Editing a minibinder against a YbaK-domain protein

The target is a YbaK/aminoacyl-tRNA synthetase-associated domain-containing protein from Bacillota, possibly just one domain of it: MDLVQNILENAKVDYEFIFHEKQIYSAVEGAEYFGIKTGQTAPTLIIKTDKGHFAIIFSGSRNRIDFERIAKILNVSWAKLANKNKVQEITGFEPGSTPVVGLTLPAIFDKKLLQYPFVYGGSGQSNRTLKISPVTLTKLNQVVAFLDND

The starting binder has 69 residues: MSEEEERELVELLKEAIKLRDVEAIVKIAKKLGYDPEDVMYYVRAYGGLSKSEEEEIVRRLREAKEAAR

The predicted pose of the binder on its target:
């Protein structure tokens, strides 16, 4: 049992792993594969700041991350995307499969995800996607801030 | 490619994404040897591209990979 699965089993939460072999490069491709709206996808990225690293779990409907807004929300001097080559060092996971649970980082959580009964996010493995309630995700992560709808 | 050259190209890639310059994105990605997943990592964060622009980037990078075989 891998780390992500172990966390989910120990928390005794409802979840589903969906296994796939198709290469999925974007929120649009993922949404088409699962038959869902892009906003129901939950990409996770790692943000570097002057006060450390944070995870951001956000709706695939967002066009981009507003790093100046993130810096204000976190009360840090600057924020930027962690270098792709550093993500595994920081998290223990590949950047393309960064999980929505099991990161030992403080997290920013996107309120847009809460409109769905479940969301589809990274699982720590490139051949599977995690389907889980966004409310459960707020409980399983160290959420220190939220992105509002705007 | 040196580590310094790679860092410089990644910064140019980020700027090309911010400008929504699909041609520049593809050219820089090819120089980096990035596959679509690598490019979409940065596009996801710095974005503002339309669905059709993202699909065009993926299509052109897949075609470049096939032509190199």
């Amino acid at each position: 049992m891998d780390l992500v699965q172990n966390i989910l089993e120990n928390a005794k939460v409802d979840y589903e792993f969906i296994f796939h072999e198709k290469q999925i490069y974007s929120a649009v491709e993922g949404a088409e594969y699962f038959g869902i709206k892009t906003g129901q996808t939950a990409p996770t990225l790692i943000i570097k700041t002057d006060k450390g690293h944070f995870a951001i779990i956000f709706s695939g409907s967002r066009n981009r991350i507003d790093f100046e807004r993130i810096a204000k929300i976190l009360n840090v001097s600057w924020a930027k995307l962690a270098n792709k080559n550093k993500v595994q060092e920081i998290t223990g996971f590949e950047p393309g499969s960064t999980p929505v649970v099991g990161l030992t980082l403080p997290a920013i959580f996107d309120k847009k995800l809460l409109q769905y009964p479940f969301v589809y996010g990274g699982s720590g493995q490139s051949n599977r996607t995690l389907k889980i309630s966004p409310v459960t995700l707020t409980k399983l992560n160290q959420v220190v801030a939220f992105l509002d709808n705007d | 490619m040196s580590e310094e050259e790679e860092r410089e190209l990644v910064e140019l890639l980020k700027e090309a994404i911010k400008l929504r310059d699909v041609e520049a994105i593809v050219k820089i990605a090819k120089k980096l040897g990035y596959d679509p997943e690598d490019v979409m990592y940065y596009v996801r964060a710095y974005g503002g591209l339309s669905k059709s622009e993202e699909e065009e980037i993926v299509r052109r990078l897949r075609e470049a990979k096939e032509a190199a075989r």

The target's site combines a hydrophobic patch (Leu45, Phe58, Phe67, Leu81) with loop residues such as Tyr25 and Pro95, and a helix bearing Lys84. The binder meets it mainly through helices 3 and 4. All structures and binding outcomes here are computed predictions, not laboratory measurements.

1. What comes of changing glutamate 37 to lysine in binder helix 3, where it rests against the target's Tyr25? The mutant is predicted to bind more tightly and becomes the running best. Lysine keeps that contact and adds the target's Gly96. Removing negative charge near the target's Glu94 may help.

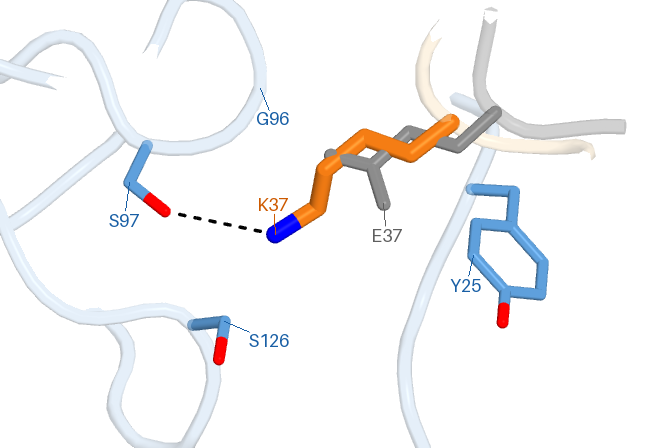
Glutamate 37 to lysine, with the old side chain gray, the new one orange, and target residues, including Tyr25 and Gly96, blue. The close-ups each come from a single predicted structure, whose polar contacts are dashed; the description keeps to bonds found in a majority of the models.

2. In helix 4, binder Arg62 lies against the target's Tyr25 and forms a salt bridge with its Glu29. How does arginine 62 to isoleucine fare? Predicted binding tightens, and the edit is kept. Isoleucine loses the bridge and only grazes Tyr25, so the contacts leave this gain unexplained.

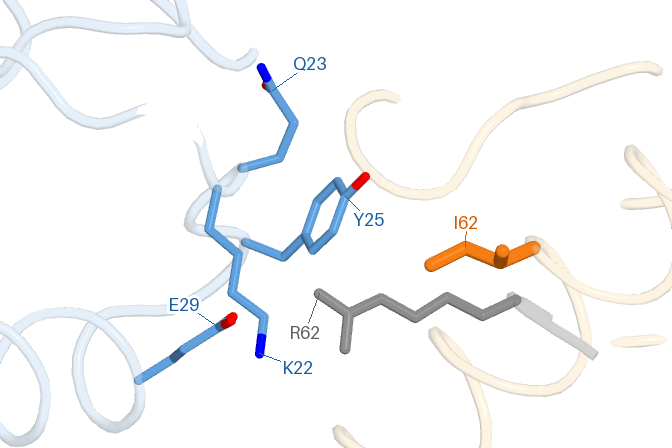
Arginine 62 to isoleucine, near target Tyr25 and Glu29.

3. Binder Arg44, in helix 3, touches the target's Pro43, Leu45 and Phe58 and hydrogen-bonds to the backbone of target Arg62. What does arginine 44 to lysine do? Predicted binding is about the same, so arginine stays. Lysine gives up Leu45 but adds a bond to the target's Gly60 backbone. Another long, positive side chain apparently serves equally well.

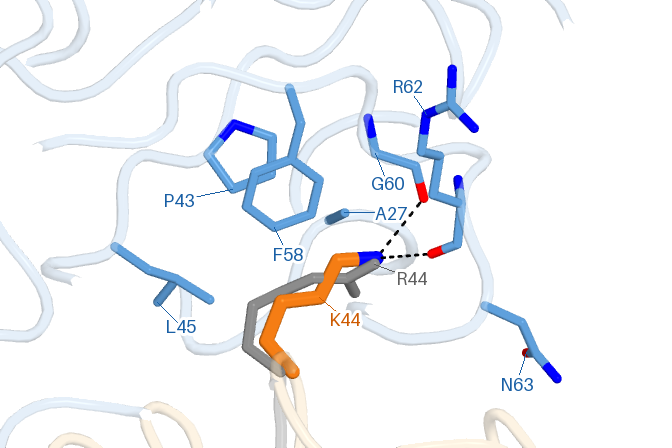
Arginine 44 to lysine, with target Pro43, Leu45, Phe58, Gly60 and Arg62.

4. And arginine 44 to tryptophan, against the same patch? This mutant is predicted to bind more weakly and is dropped. The ring touches the target's Pro43 and Leu45 but loses Phe58 and the backbone bond, perhaps because it cannot reach as a flexible chain does.

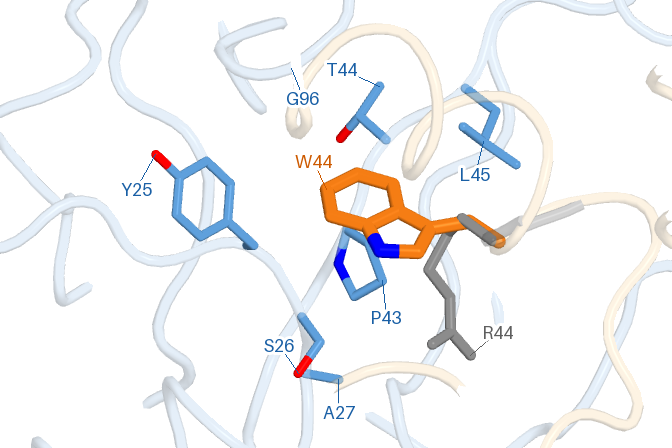
Arginine 44 to tryptophan, beside target Pro43 and Leu45.

5. Binder Met40, also in helix 3, leans on the target's Tyr25. What follows from methionine 40 to phenylalanine? The prediction hardly moves, and methionine remains. The ring meets both Tyr25 and the target's Ser26, but the added contact seems to be worth little.

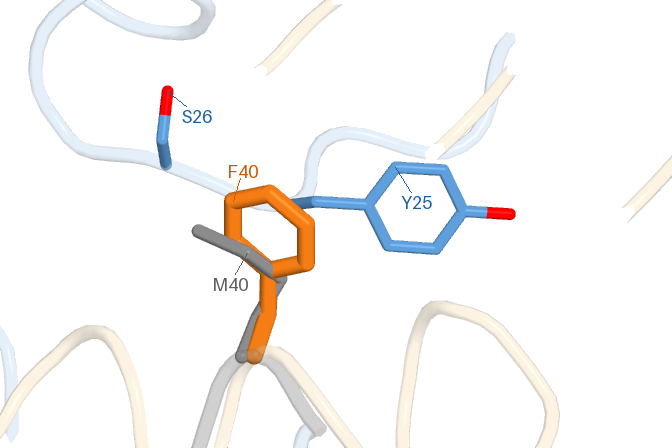
Methionine 40 to phenylalanine, beside target Tyr25 and Ser26.

6. Tyr34, in a binder loop, lies against the target's Lys84. What happens on changing tyrosine 34 to threonine? The mutant is predicted to bind far more weakly and is discarded. Threonine scarcely reaches Lys84, and binder Tyr41 and Tyr42 stop packing against it too, while binder Arg44 leaves the target's Leu45. The ring may have supported this whole arrangement.

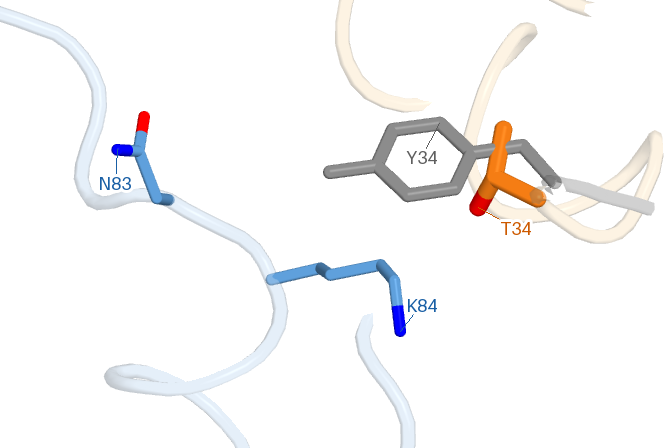
Tyrosine 34 to threonine, near target Asn83 and Lys84.

7. How about tyrosine 34 to leucine, facing that same lysine? Predicted binding weakens, though less severely, and tyrosine stays. Leucine does touch the target's Lys84, yet the same neighboring contacts disappear. Hydrophobic bulk seems only a partial substitute for a broad aromatic face.

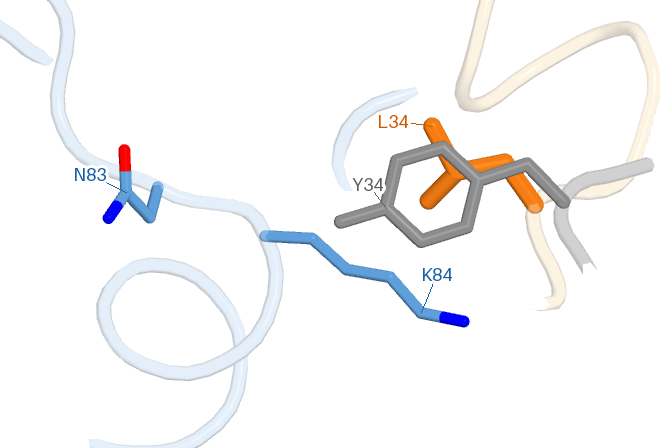
Tyrosine 34 to leucine, near target Asn83 and Lys84.

8. Gly48, in the loop after binder helix 3, just brushes the target's Asn63 and Arg64. Does glycine 48 to glutamine make a difference? Predicted binding is essentially unchanged, and the edit is left out. Glutamine settles against both residues, but contact with these flexible, polar side chains probably earns little.

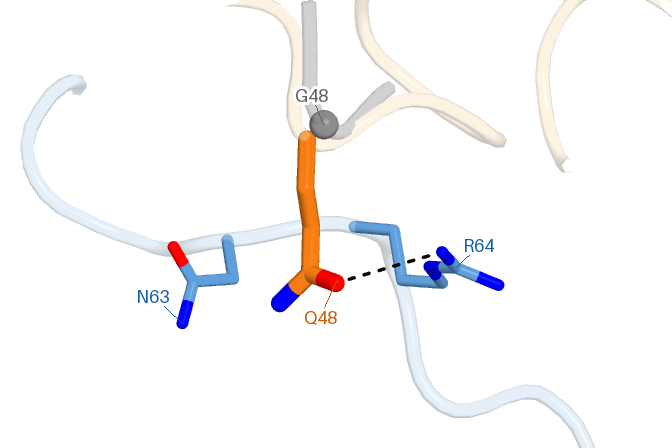
Glycine 48 to glutamine, beside target Asn63 and Arg64.

9. Back at the binder arginine that touches the target's Pro43, Leu45 and Phe58, what does arginine 44 to aspartate bring? Weaker binding is predicted, so the running best stands. Aspartate makes only glancing contacts and no backbone bond. It is probably too short, and its carboxylate is poorly suited to a hydrophobic patch.

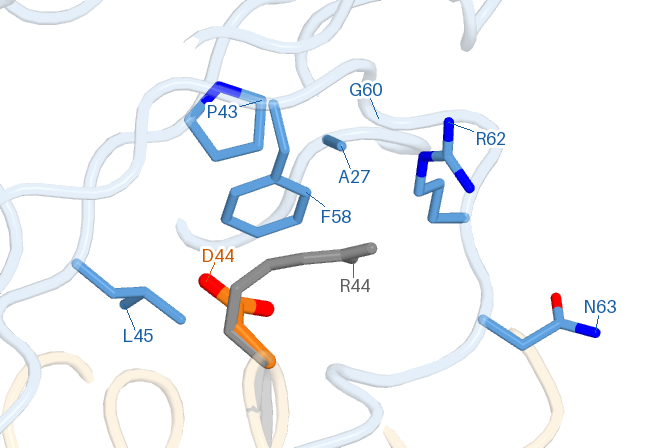
Arginine 44 to aspartate, with target Pro43, Leu45, Phe58 and Arg62.

10. In the running best, binder Lys37 rests on the target's Tyr25. Where does lysine 37 to aspartate lead? The mutant is predicted to bind more weakly and is set aside. Aspartate retains Tyr25 and even hydrogen-bonds to the target's Gln23. Since glutamate also trails lysine, negative charge is the likely problem.

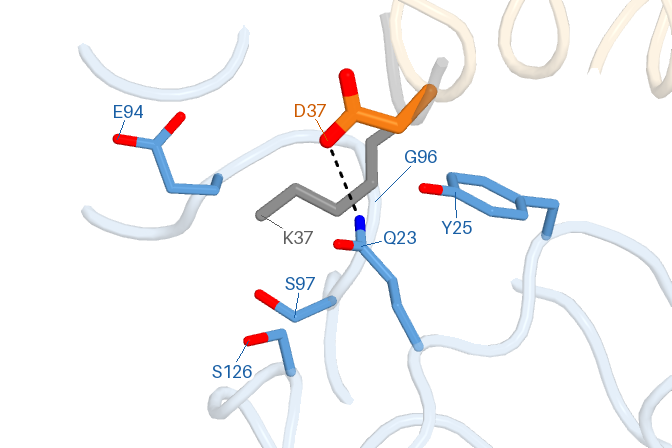
Lysine 37 to aspartate, with target Gln23, Tyr25 and Glu94.

11. What of lysine 37 to arginine, at the same spot beside Tyr25? The two are predicted to bind about equally, and lysine is retained. Arginine preserves both the contact and the positive charge, which plausibly makes them interchangeable.

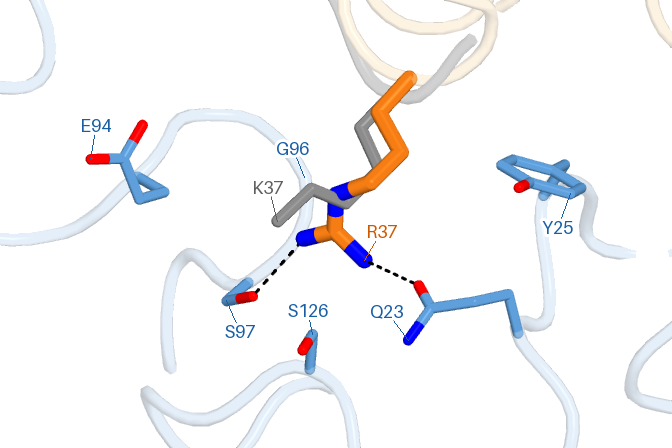
Lysine 37 to arginine, with target Tyr25, Glu94 and Gly96.

12. Binder Asp38, in helix 3, touches the target's Lys84 and forms a salt bridge with it. What results from aspartate 38 to threonine? This mutant is predicted to bind more tightly and becomes the running best. Threonine touches Lys84 without the bridge, and binder Tyr41 and Tyr42 no longer pack there, so that loss alone need not be costly. Binder Lys37 gains the target's Ser126 and a bond to its Ile24 backbone, while Tyr41 bonds to the target's Ile46 backbone. The benefit may come from this reseating.

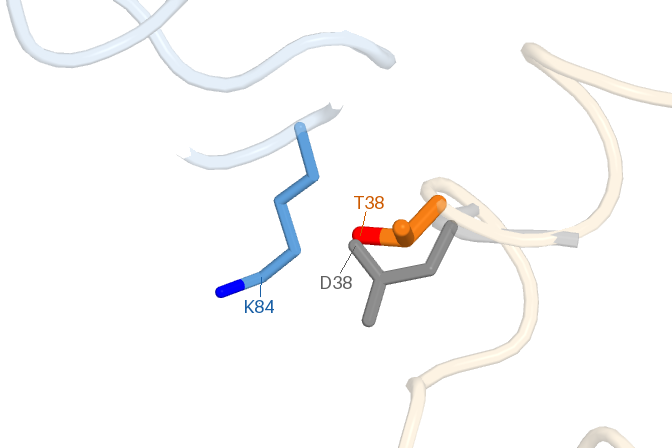
Aspartate 38 to threonine, beside target Lys84.

13. Binder Tyr41, in helix 3, nestles among the target's Leu45, Leu81, Val87 and Pro95, hydrogen-bonding to the backbone at Ile46 and Ala82. How does tyrosine 41 to tryptophan turn out? Predicted binding is much weaker, and tyrosine stays. Tryptophan keeps the hydrophobic neighbors and also presses on Ile46, but bonds to the target's Thr44 and Pro95 backbone instead. The pocket likely depends on tyrosine's size and the placement of its hydroxyl.

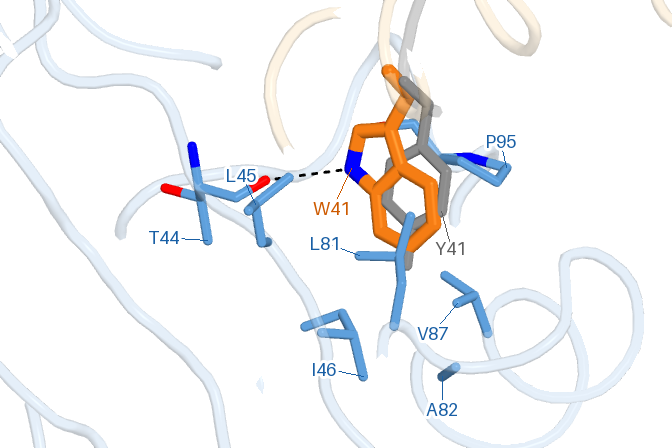
Tyrosine 41 to tryptophan, among target Thr44, Leu45, Ile46, Leu81, Ala82, Val87 and Pro95.

14. Binder Lys37 now touches the target's Tyr25, Gly96 and Ser126 and bonds to the backbone at Ile24 and Gly96. What does lysine 37 to histidine change? Predicted binding holds about level, so lysine remains. Histidine keeps only Tyr25 and adds a hydrogen bond to the target's Gln23. As histidine is mostly neutral, avoiding an acid may matter more than supplying positive charge.

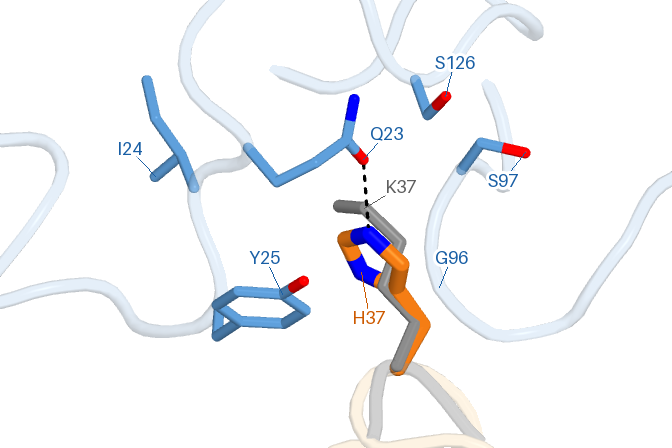
Lysine 37 to histidine, with target Gln23, Ile24, Tyr25 and Gly96.

15. From helix 4, binder Val58 sits against the target's Tyr25. What is the effect of valine 58 to alanine? The edit weakens predicted binding and is not kept. Alanine hardly reaches the ring, and binder Ala45 loses the target's Phe67. Valine's extra carbons probably help enclose Tyr25 and steady the binder.

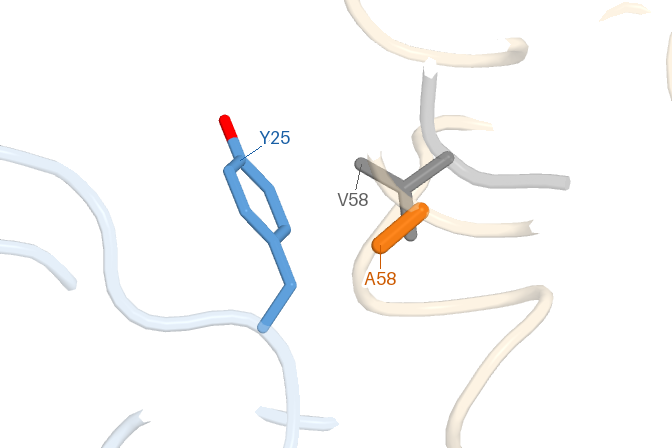
Valine 58 to alanine, beside target Tyr25.

16. Binder Met40 still leans on the target's Tyr25. How does methionine 40 to tyrosine compare? The mutant is predicted to bind more weakly, and methionine stays. Tyrosine touches the target's Tyr25 and Ser26 and hydrogen-bonds to its Ala27 backbone. Phenylalanine is tolerated on an earlier running best, so the hydroxyl is the suspect: its bond may not repay the cost of shedding water.

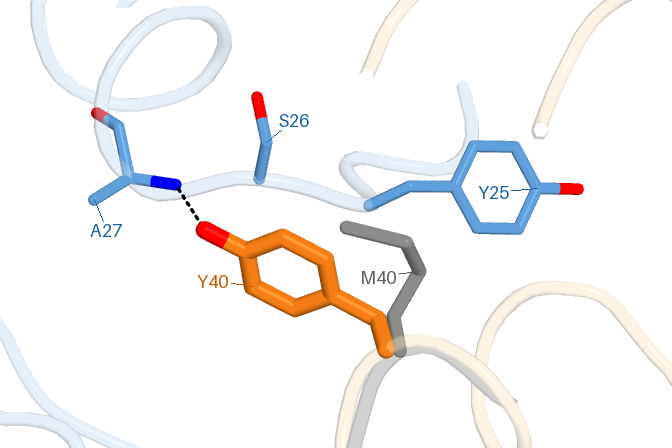
Methionine 40 to tyrosine, with target Tyr25, Ser26 and Ala27.

The best design overall is mutant 12, which carries glutamate 37 to lysine, arginine 62 to isoleucine and aspartate 38 to threonine. It is predicted to bind far more tightly than the starting binder, and its interface is modelled with confidence.

Its sequence is: MSEEEERELVELLKEAIKLRDVEAIVKIAKKLGYDPKTVMYYVRAYGGLSKSEEEEIVRRLIEAKEAAR

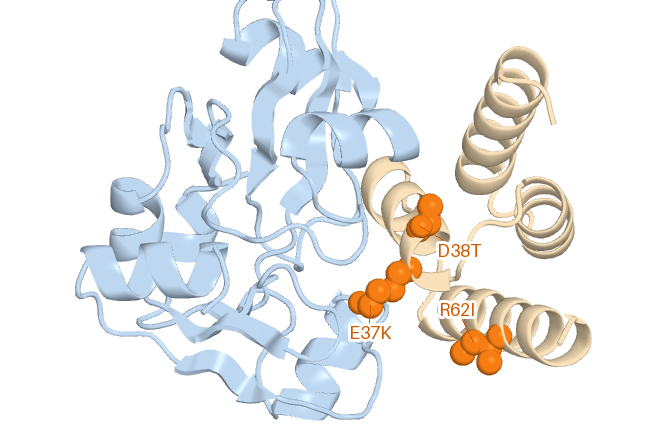
The final complex, with the target pale blue, the binder pale orange, and side chains that differ from the start as orange spheres.

For this target, the predictions most strongly favor binder Tyr41 in the pocket between the target's Leu45, Leu81, Val87 and Pro95, and binder Tyr34 against the target's Lys84. Binder position 44 does best with arginine or lysine reaching toward the target's Phe58. Binder Tyr42, Ala45 and Tyr46 also cover the target's Leu81, but go untested.

Around the target's Tyr25, the predictions favor hydrophobic binder residues: methionine or phenylalanine at 40, valine at 58 and isoleucine at 62. Binder position 37 accepts lysine, arginine or histidine, and 38 prefers threonine to aspartate.

They argue against acids at binder positions 37, 38 and 44, tryptophan at 41 or 44, tyrosine at 40, and smaller side chains at 34 or 58. A salt bridge or an extra hydrogen bond does not by itself promise tighter predicted binding here.